# Shaping a minibinder against ChrR

The target was the bacterial transcription negative regulator ChrR.

Target sequence: MKNRASHLSLTPDAIADIPESEWQDFRPGVSLYPLHGEPPGRQSSALLRYQPGASVPGHTHLGVEHIFVIQGSQEDENGYYPTGTLLISPIGSSHHVTSVEGCIVLAVWSDGIQVE

Starting binder sequence: NMSLPQQIADTRRYIAAARRALVNLRRMLRENQRRTREARRRGAPRAEQERNARDGREIRGKIAYVERRLREAQQELRELLARA

Nothing was measured at the bench: all structures and effects on binding described here are a model's predictions.

## Around the target's prolines

The first candidate, with valine in place of the binder's Ile59, showed reduced predicted binding compared with the starting design. Ile59, on helix 2, had rested against the target's Pro28, whereas valine made no lasting contact. Valine is one carbon smaller and probably fell short of the proline ring. The starting sequence remained the working design.

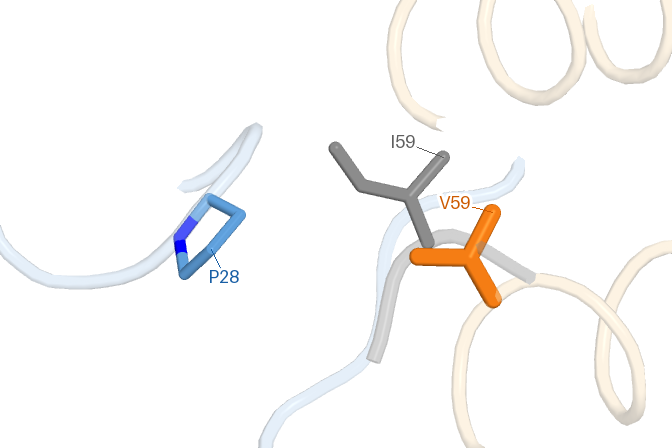
Valine (orange) in place of Ile59 (gray), with the target's Pro28 in blue. Each close-up shows one of several predicted models, with close polar atoms joined by dashes; the discussion ignores those that don't recur across predictions.

Methionine in place of Ala21 seemed to hurt predicted binding badly. Ala21, on helix 1, had nestled against the target's Pro52 and Val100, and with methionine the binder could not be placed reliably. A space that suits a methyl group may have no room for a long side chain, so alanine stayed.

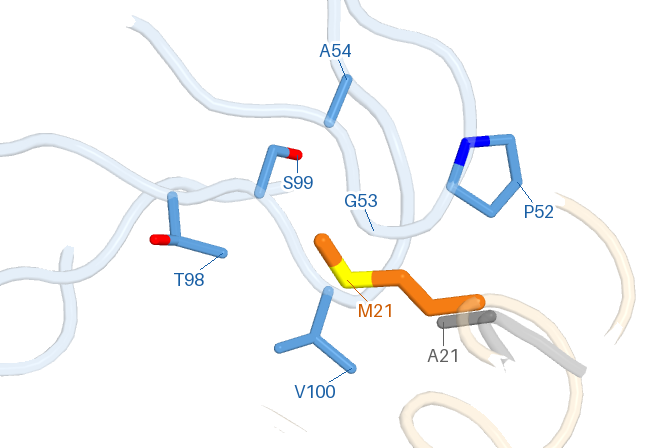
Methionine in place of Ala21, overlaid on the earlier pose near the target's Pro52, Gly53 and Val100.

Carrying leucine in place of Glu58, the binder was predicted to be far weaker than the working design. Glu58, on helix 2, had formed a salt bridge with the target's Arg27 and touched its Pro57. Leucine can pack but cannot pair with a positive charge, which may be why no dependable binding arrangement emerged. The replacement was dropped.

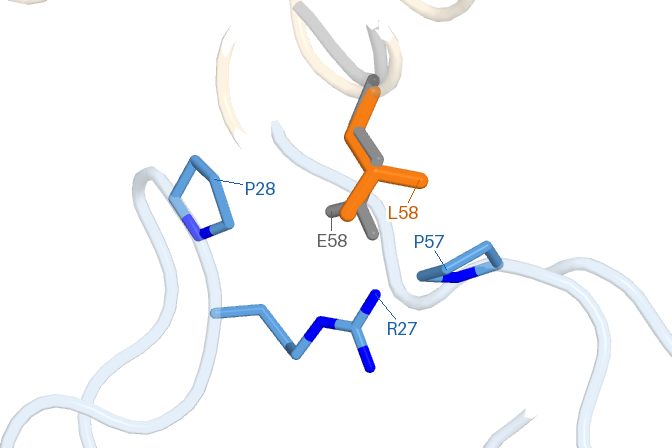
Leucine in place of Glu58, overlaid on the earlier pose beside the target's Arg27, Pro28 and Pro57.

## Outside the contact surface

A candidate with threonine in place of Ser3 and glutamine in place of Glu67 was classed by the model as affinity-enhancing. Neither position 3, in a loop, nor position 67, on helix 2, held a steady contact with the target before or after. The contacts therefore did not explain the gain, and neither replacement could be credited alone. Both entered the working design.

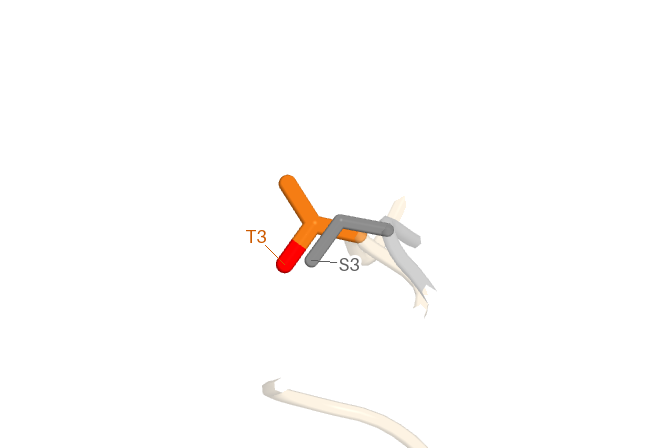
Threonine in place of Ser3, with no target residue near enough to draw.

## Polar contacts and the face of helix 1

Lysine in place of Tyr14, compared with the new working design, was predicted to reduce affinity. This helix 1 tyrosine had hydrogen-bonded to the target's Glu75 and lain against both that residue and Val100. Lysine kept no regular contact, although its charge complements glutamate. The site appeared to prefer a broad ring with a polar tip, and tyrosine was retained.

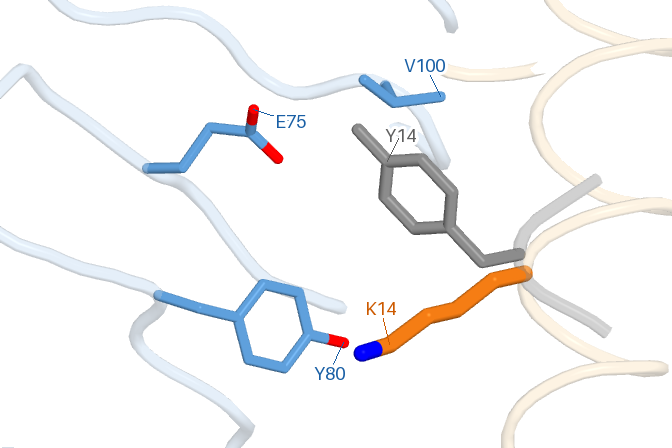
Lysine in place of Tyr14, with the target's Glu75, Tyr80 and Val100.

The candidate with alanine in place of Glu58 showed greatly reduced binding in the prediction and was set aside. Alanine could not reproduce the salt bridge to the target's Arg27, and the binder's placement became uncertain. Since small alanine and bulky leucine both fared poorly, the missing carboxylate was a likelier cause than size.

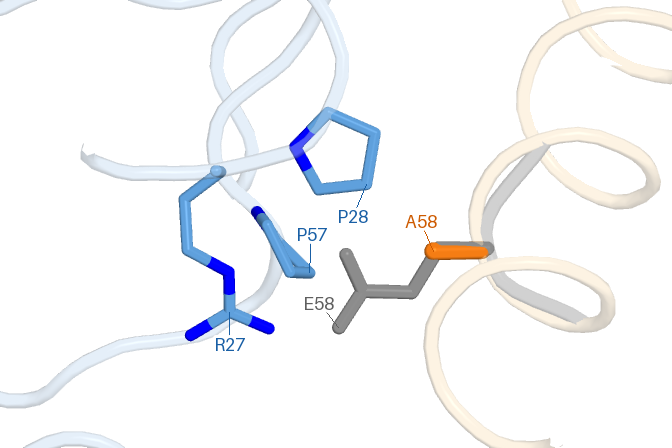
Alanine in place of Glu58, overlaid on the earlier pose beside the target's Arg27, Pro28 and Pro57.

Aspartate in place of Asn24, together with isoleucine in place of Leu25, seemed to do severe harm to modelled binding. On helix 1, Asn24 had hydrogen-bonded to the backbone of the target's Pro52, while Leu25 had covered its Gly53. No trustworthy complex was obtained. Aspartate lacks the amide that donates a hydrogen bond to a backbone carbonyl, but its effect could not be separated from isoleucine's. Neither was kept.

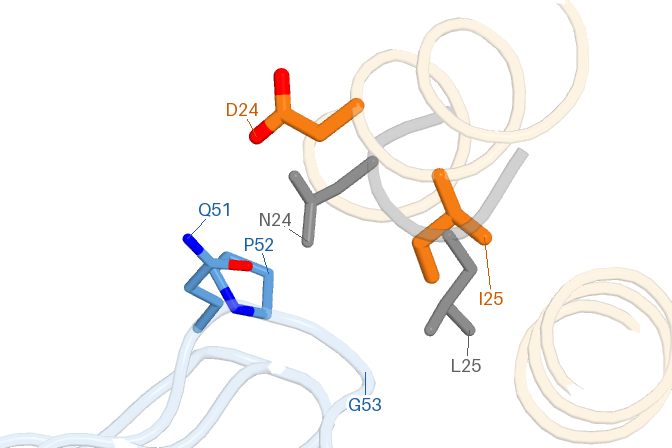
Aspartate in place of Asn24 and isoleucine in place of Leu25, with the target's Gln51, Pro52 and Gly53.

Tryptophan in place of Arg69 received a computed classification of strongly affinity-reducing. Arg69, on helix 2, had made a salt bridge with the target's Glu75, and the candidate found no convincing fit. Losing the charge, adding a large rigid ring, or both could have been responsible. Arginine stayed.

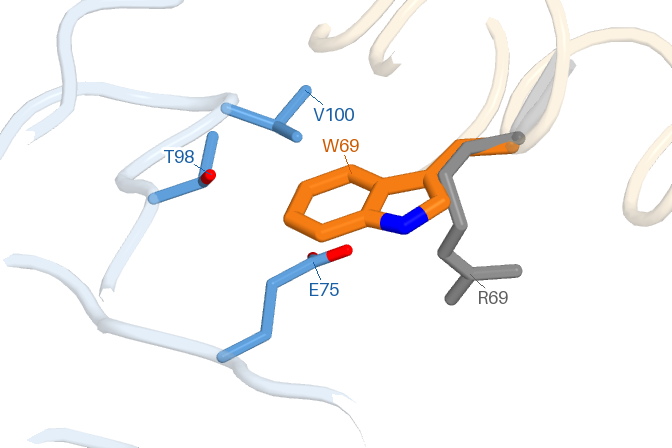
Tryptophan in place of Arg69, overlaid on the earlier pose near the target's Glu75, Thr98 and Val100.

Tyrosines in place of both Ala21 and Met28 were predicted to lower affinity sharply relative to the working design. Ala21 had met the target's Pro52 and Val100, and Met28, further along helix 1, had lain over the target's Pro28 and Gly29. The model could not settle on a position for this candidate, which was discarded. Crowding at position 21 would agree with the earlier methionine result, though either tyrosine might have contributed.

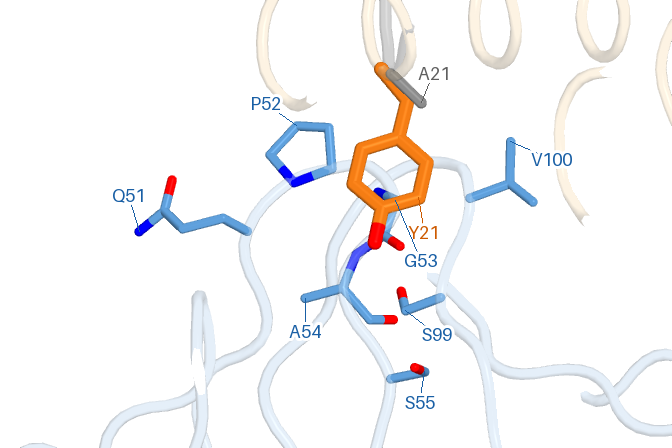
Tyrosine in place of Ala21, overlaid on the earlier pose near the target's Pro52, Gly53, Ala54 and Val100.

## Along helix 2

The candidate with glutamine in place of Asp55 showed much weaker predicted binding and was not adopted. Asp55 had touched the target's Pro28, but glutamine found no stable partner. Elsewhere, the binder's Tyr14 reached the target's Glu101, and the target's Val100 met the binder's Val66 while losing Ala21. The salt bridge from Glu58 to the target's Arg27 also disappeared, so the cost may have come from disturbance beyond the replaced residue.

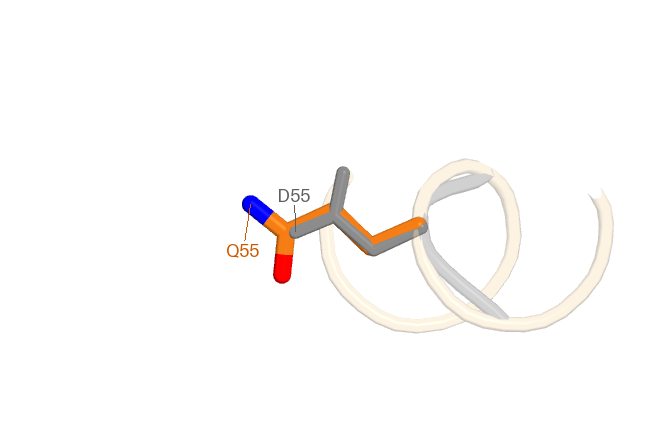
Glutamine in place of Asp55, with the old binder overlaid on the new pose and no target residue near enough to draw.

Phenylalanine in place of Tyr65 seemed to hurt computed binding. Tyrosine had hydrogen-bonded to the target's Glu75 and leaned on it and on Thr98. Phenylalanine kept that packing and added the target's Asp76 and Glu77, but lost the hydrogen bond. The binder shifted, parting Asp55 from the target's Pro28 and Glu58 from the target's Arg27. The hydroxyl probably helped hold the helix in register, and tyrosine was kept.

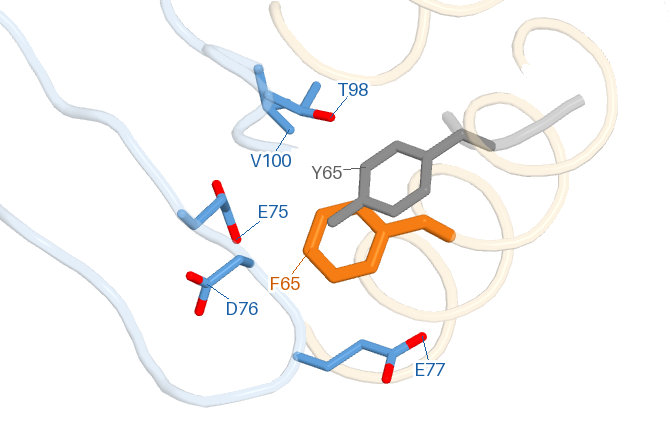
Phenylalanine in place of Tyr65, with the target's Glu75, Asp76, Glu77 and Thr98.

Carrying valine in place of Ile59, now alongside Thr3 and Gln67, the binder was again expected to be weaker than the working design. Position 59 once more lost the target's Pro28, while the binder's Ala21 and Lys62 came away from the target's Val100 and Ala54, respectively. In both valine candidates, the binder's Arg54 no longer sat near the target's like-charged Arg27, but any relief was apparently too small to compensate. Isoleucine remained.

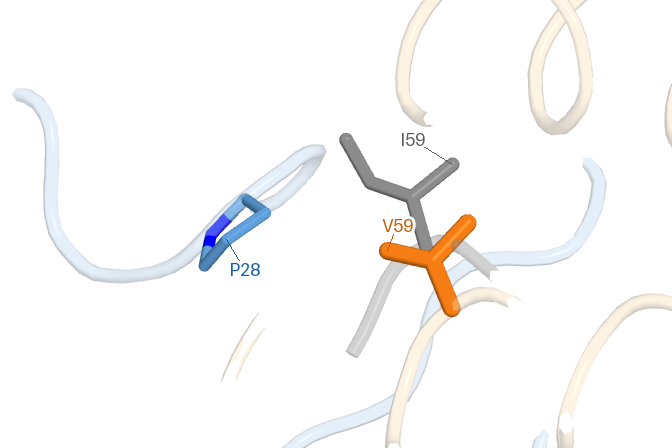
Valine in place of Ile59, beside the target's Pro28.

With arginine in place of Tyr65, the predicted classification was strongly affinity-reducing. Tyrosine had engaged the target's Glu75 and Thr98, whereas arginine left the complex poorly defined and was rejected. As with lysine at position 14, a flexible positive side chain seemed a poor substitute for a phenolic ring, even near an acidic residue.

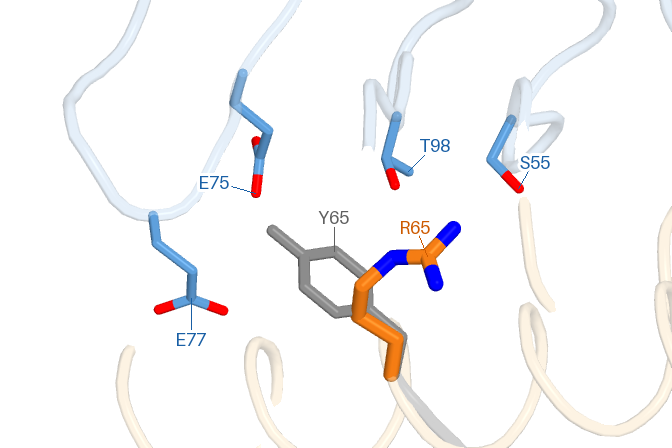
Arginine in place of Tyr65, overlaid on the earlier pose near the target's Ser55, Glu75, Glu77 and Thr98.

## Across the two-helix binding face

Valine in place of Tyr14 with glutamine in place of Glu58 was predicted to reduce affinity greatly against the working design. The pair removed both the ring that met the target's Glu75 and Val100 and the charge that paired with its Arg27. No reliable placement resulted. Both positions had already been sensitive to replacement, so neither could be singled out, and both were left as they were.

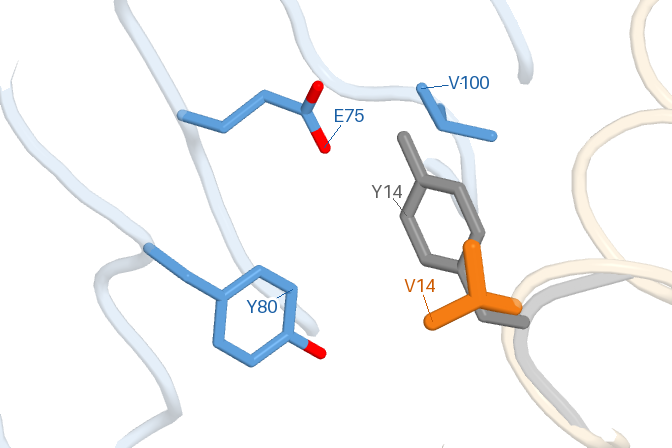
Valine in place of Tyr14, overlaid on the earlier pose near the target's Glu75, Tyr80 and Val100.

The candidate with serine in place of Ala18 and valine in place of Asn24 showed far poorer modelled binding and went no further. Ala18, on helix 1, had only grazed the target's Val100, while Asn24 had bonded to the backbone of its Pro52. The new contacts could not be established. Both candidates lacking Asn24 fared badly, suggesting that its amide mattered, although each carried a second replacement.

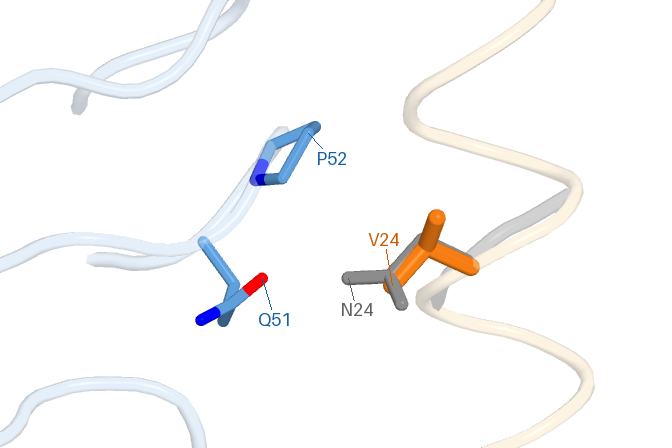
Valine in place of Asn24, overlaid on the earlier pose beside the target's Gln51 and Pro52.

Valine in place of Leu25 seemed to help predicted binding. Like leucine, it sat against the target's Gly53. On the other helix, Glu58 and Lys62 gained contact with the target's Pro28, while Lys62 stopped packing against its Ser55. Glycine leaves the backbone exposed, and a shorter hydrophobic partner may have let the helices settle more snugly. Val25 joined the working design.

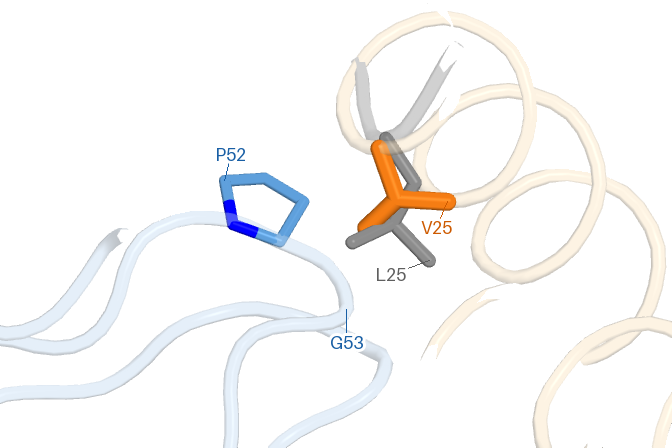
Valine in place of Leu25, with the target's Pro52 and Gly53.

Carrying isoleucine in place of Ala18, the binder was predicted to be weaker than this updated working design. Isoleucine turned a glancing touch with the target's Val100 into real packing, but the neighbouring Ala17 lost the target's Glu101. The added bulk may have propped this part of helix 1 away from the surface. Alanine was retained.

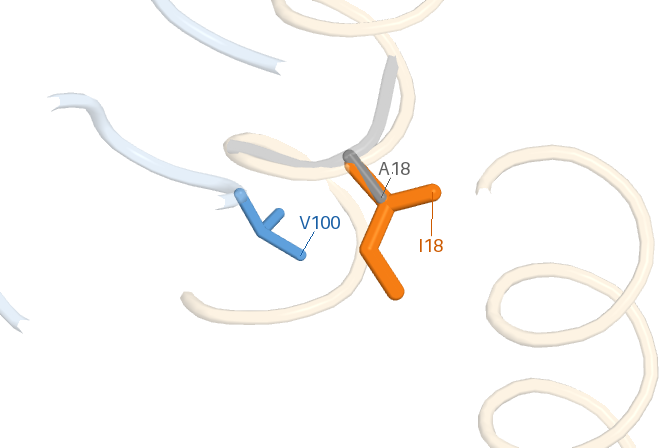
Isoleucine in place of Ala18, beside the target's Val100.

Glutamine in place of Lys62 was classed in the prediction as affinity-enhancing. This helix 2 lysine had touched the target's Pro28 and Ala54 and hydrogen-bonded to the backbone and side chain of its Ser55. Glutamine stayed against Ala54 but bonded to the backbone of Pro28 instead. A neutral amide may have cost less to shield from water than a charged amine, while securing the target's Pro28 loop. Gln62 was carried forward.

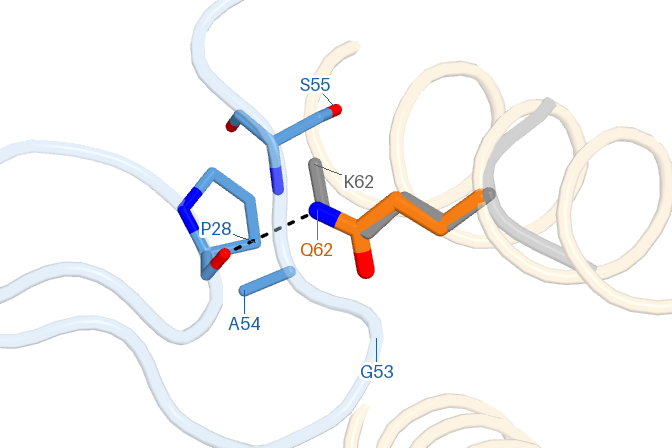
Glutamine in place of Lys62, with the target's Pro28, Gly53, Ala54 and Ser55.

## The whole interface

The best design overall combined Thr3, Val25, Gln62 and Gln67. It was predicted to bind far better than the starting design, with a confidently modelled interface.

Final binder sequence: NMTLPQQIADTRRYIAAARRALVNVRRMLRENQRRTREARRRGAPRAEQERNARDGREIRGQIAYVQRRLREAQQELRELLARA

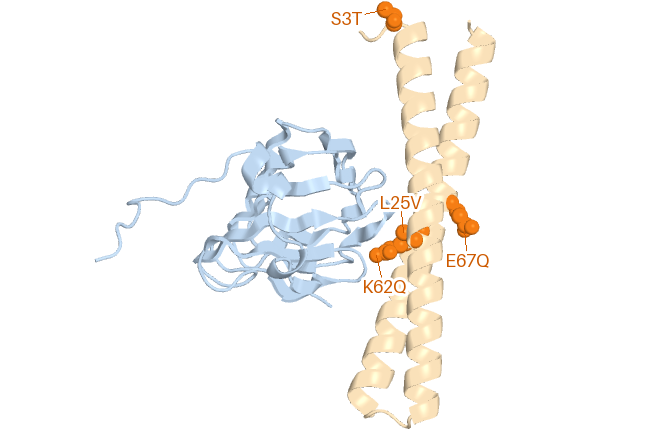
The final complex, with the target pale blue, the binder pale orange and the side chains that differ from the start as orange spheres.

The predictions favored a binder that kept specific polar partners for ChrR's charges. The target's Glu75 was best served by hydrogen-bonding tyrosines at binder positions 14 and 65 and by arginine at 69, and the target's Arg27 by glutamate at 58. Neutral amides suited the target's loop backbones: glutamine at 62 for Pro28 and, less certainly, asparagine at 24 for Pro52.

For packing, the predictions favored compact side chains on helix 1, with alanine at 18 and 21 and valine at 25. Around the target's Pro28, they favored keeping the binder's Asp55 and Ile59; its Met28 also packed there but was never replaced alone. They argued against adding bulk opposite the target's Val100, shortening Ile59, removing the charge at 58 or 69, and trading either tyrosine for a positive side chain merely because a glutamate lay nearby.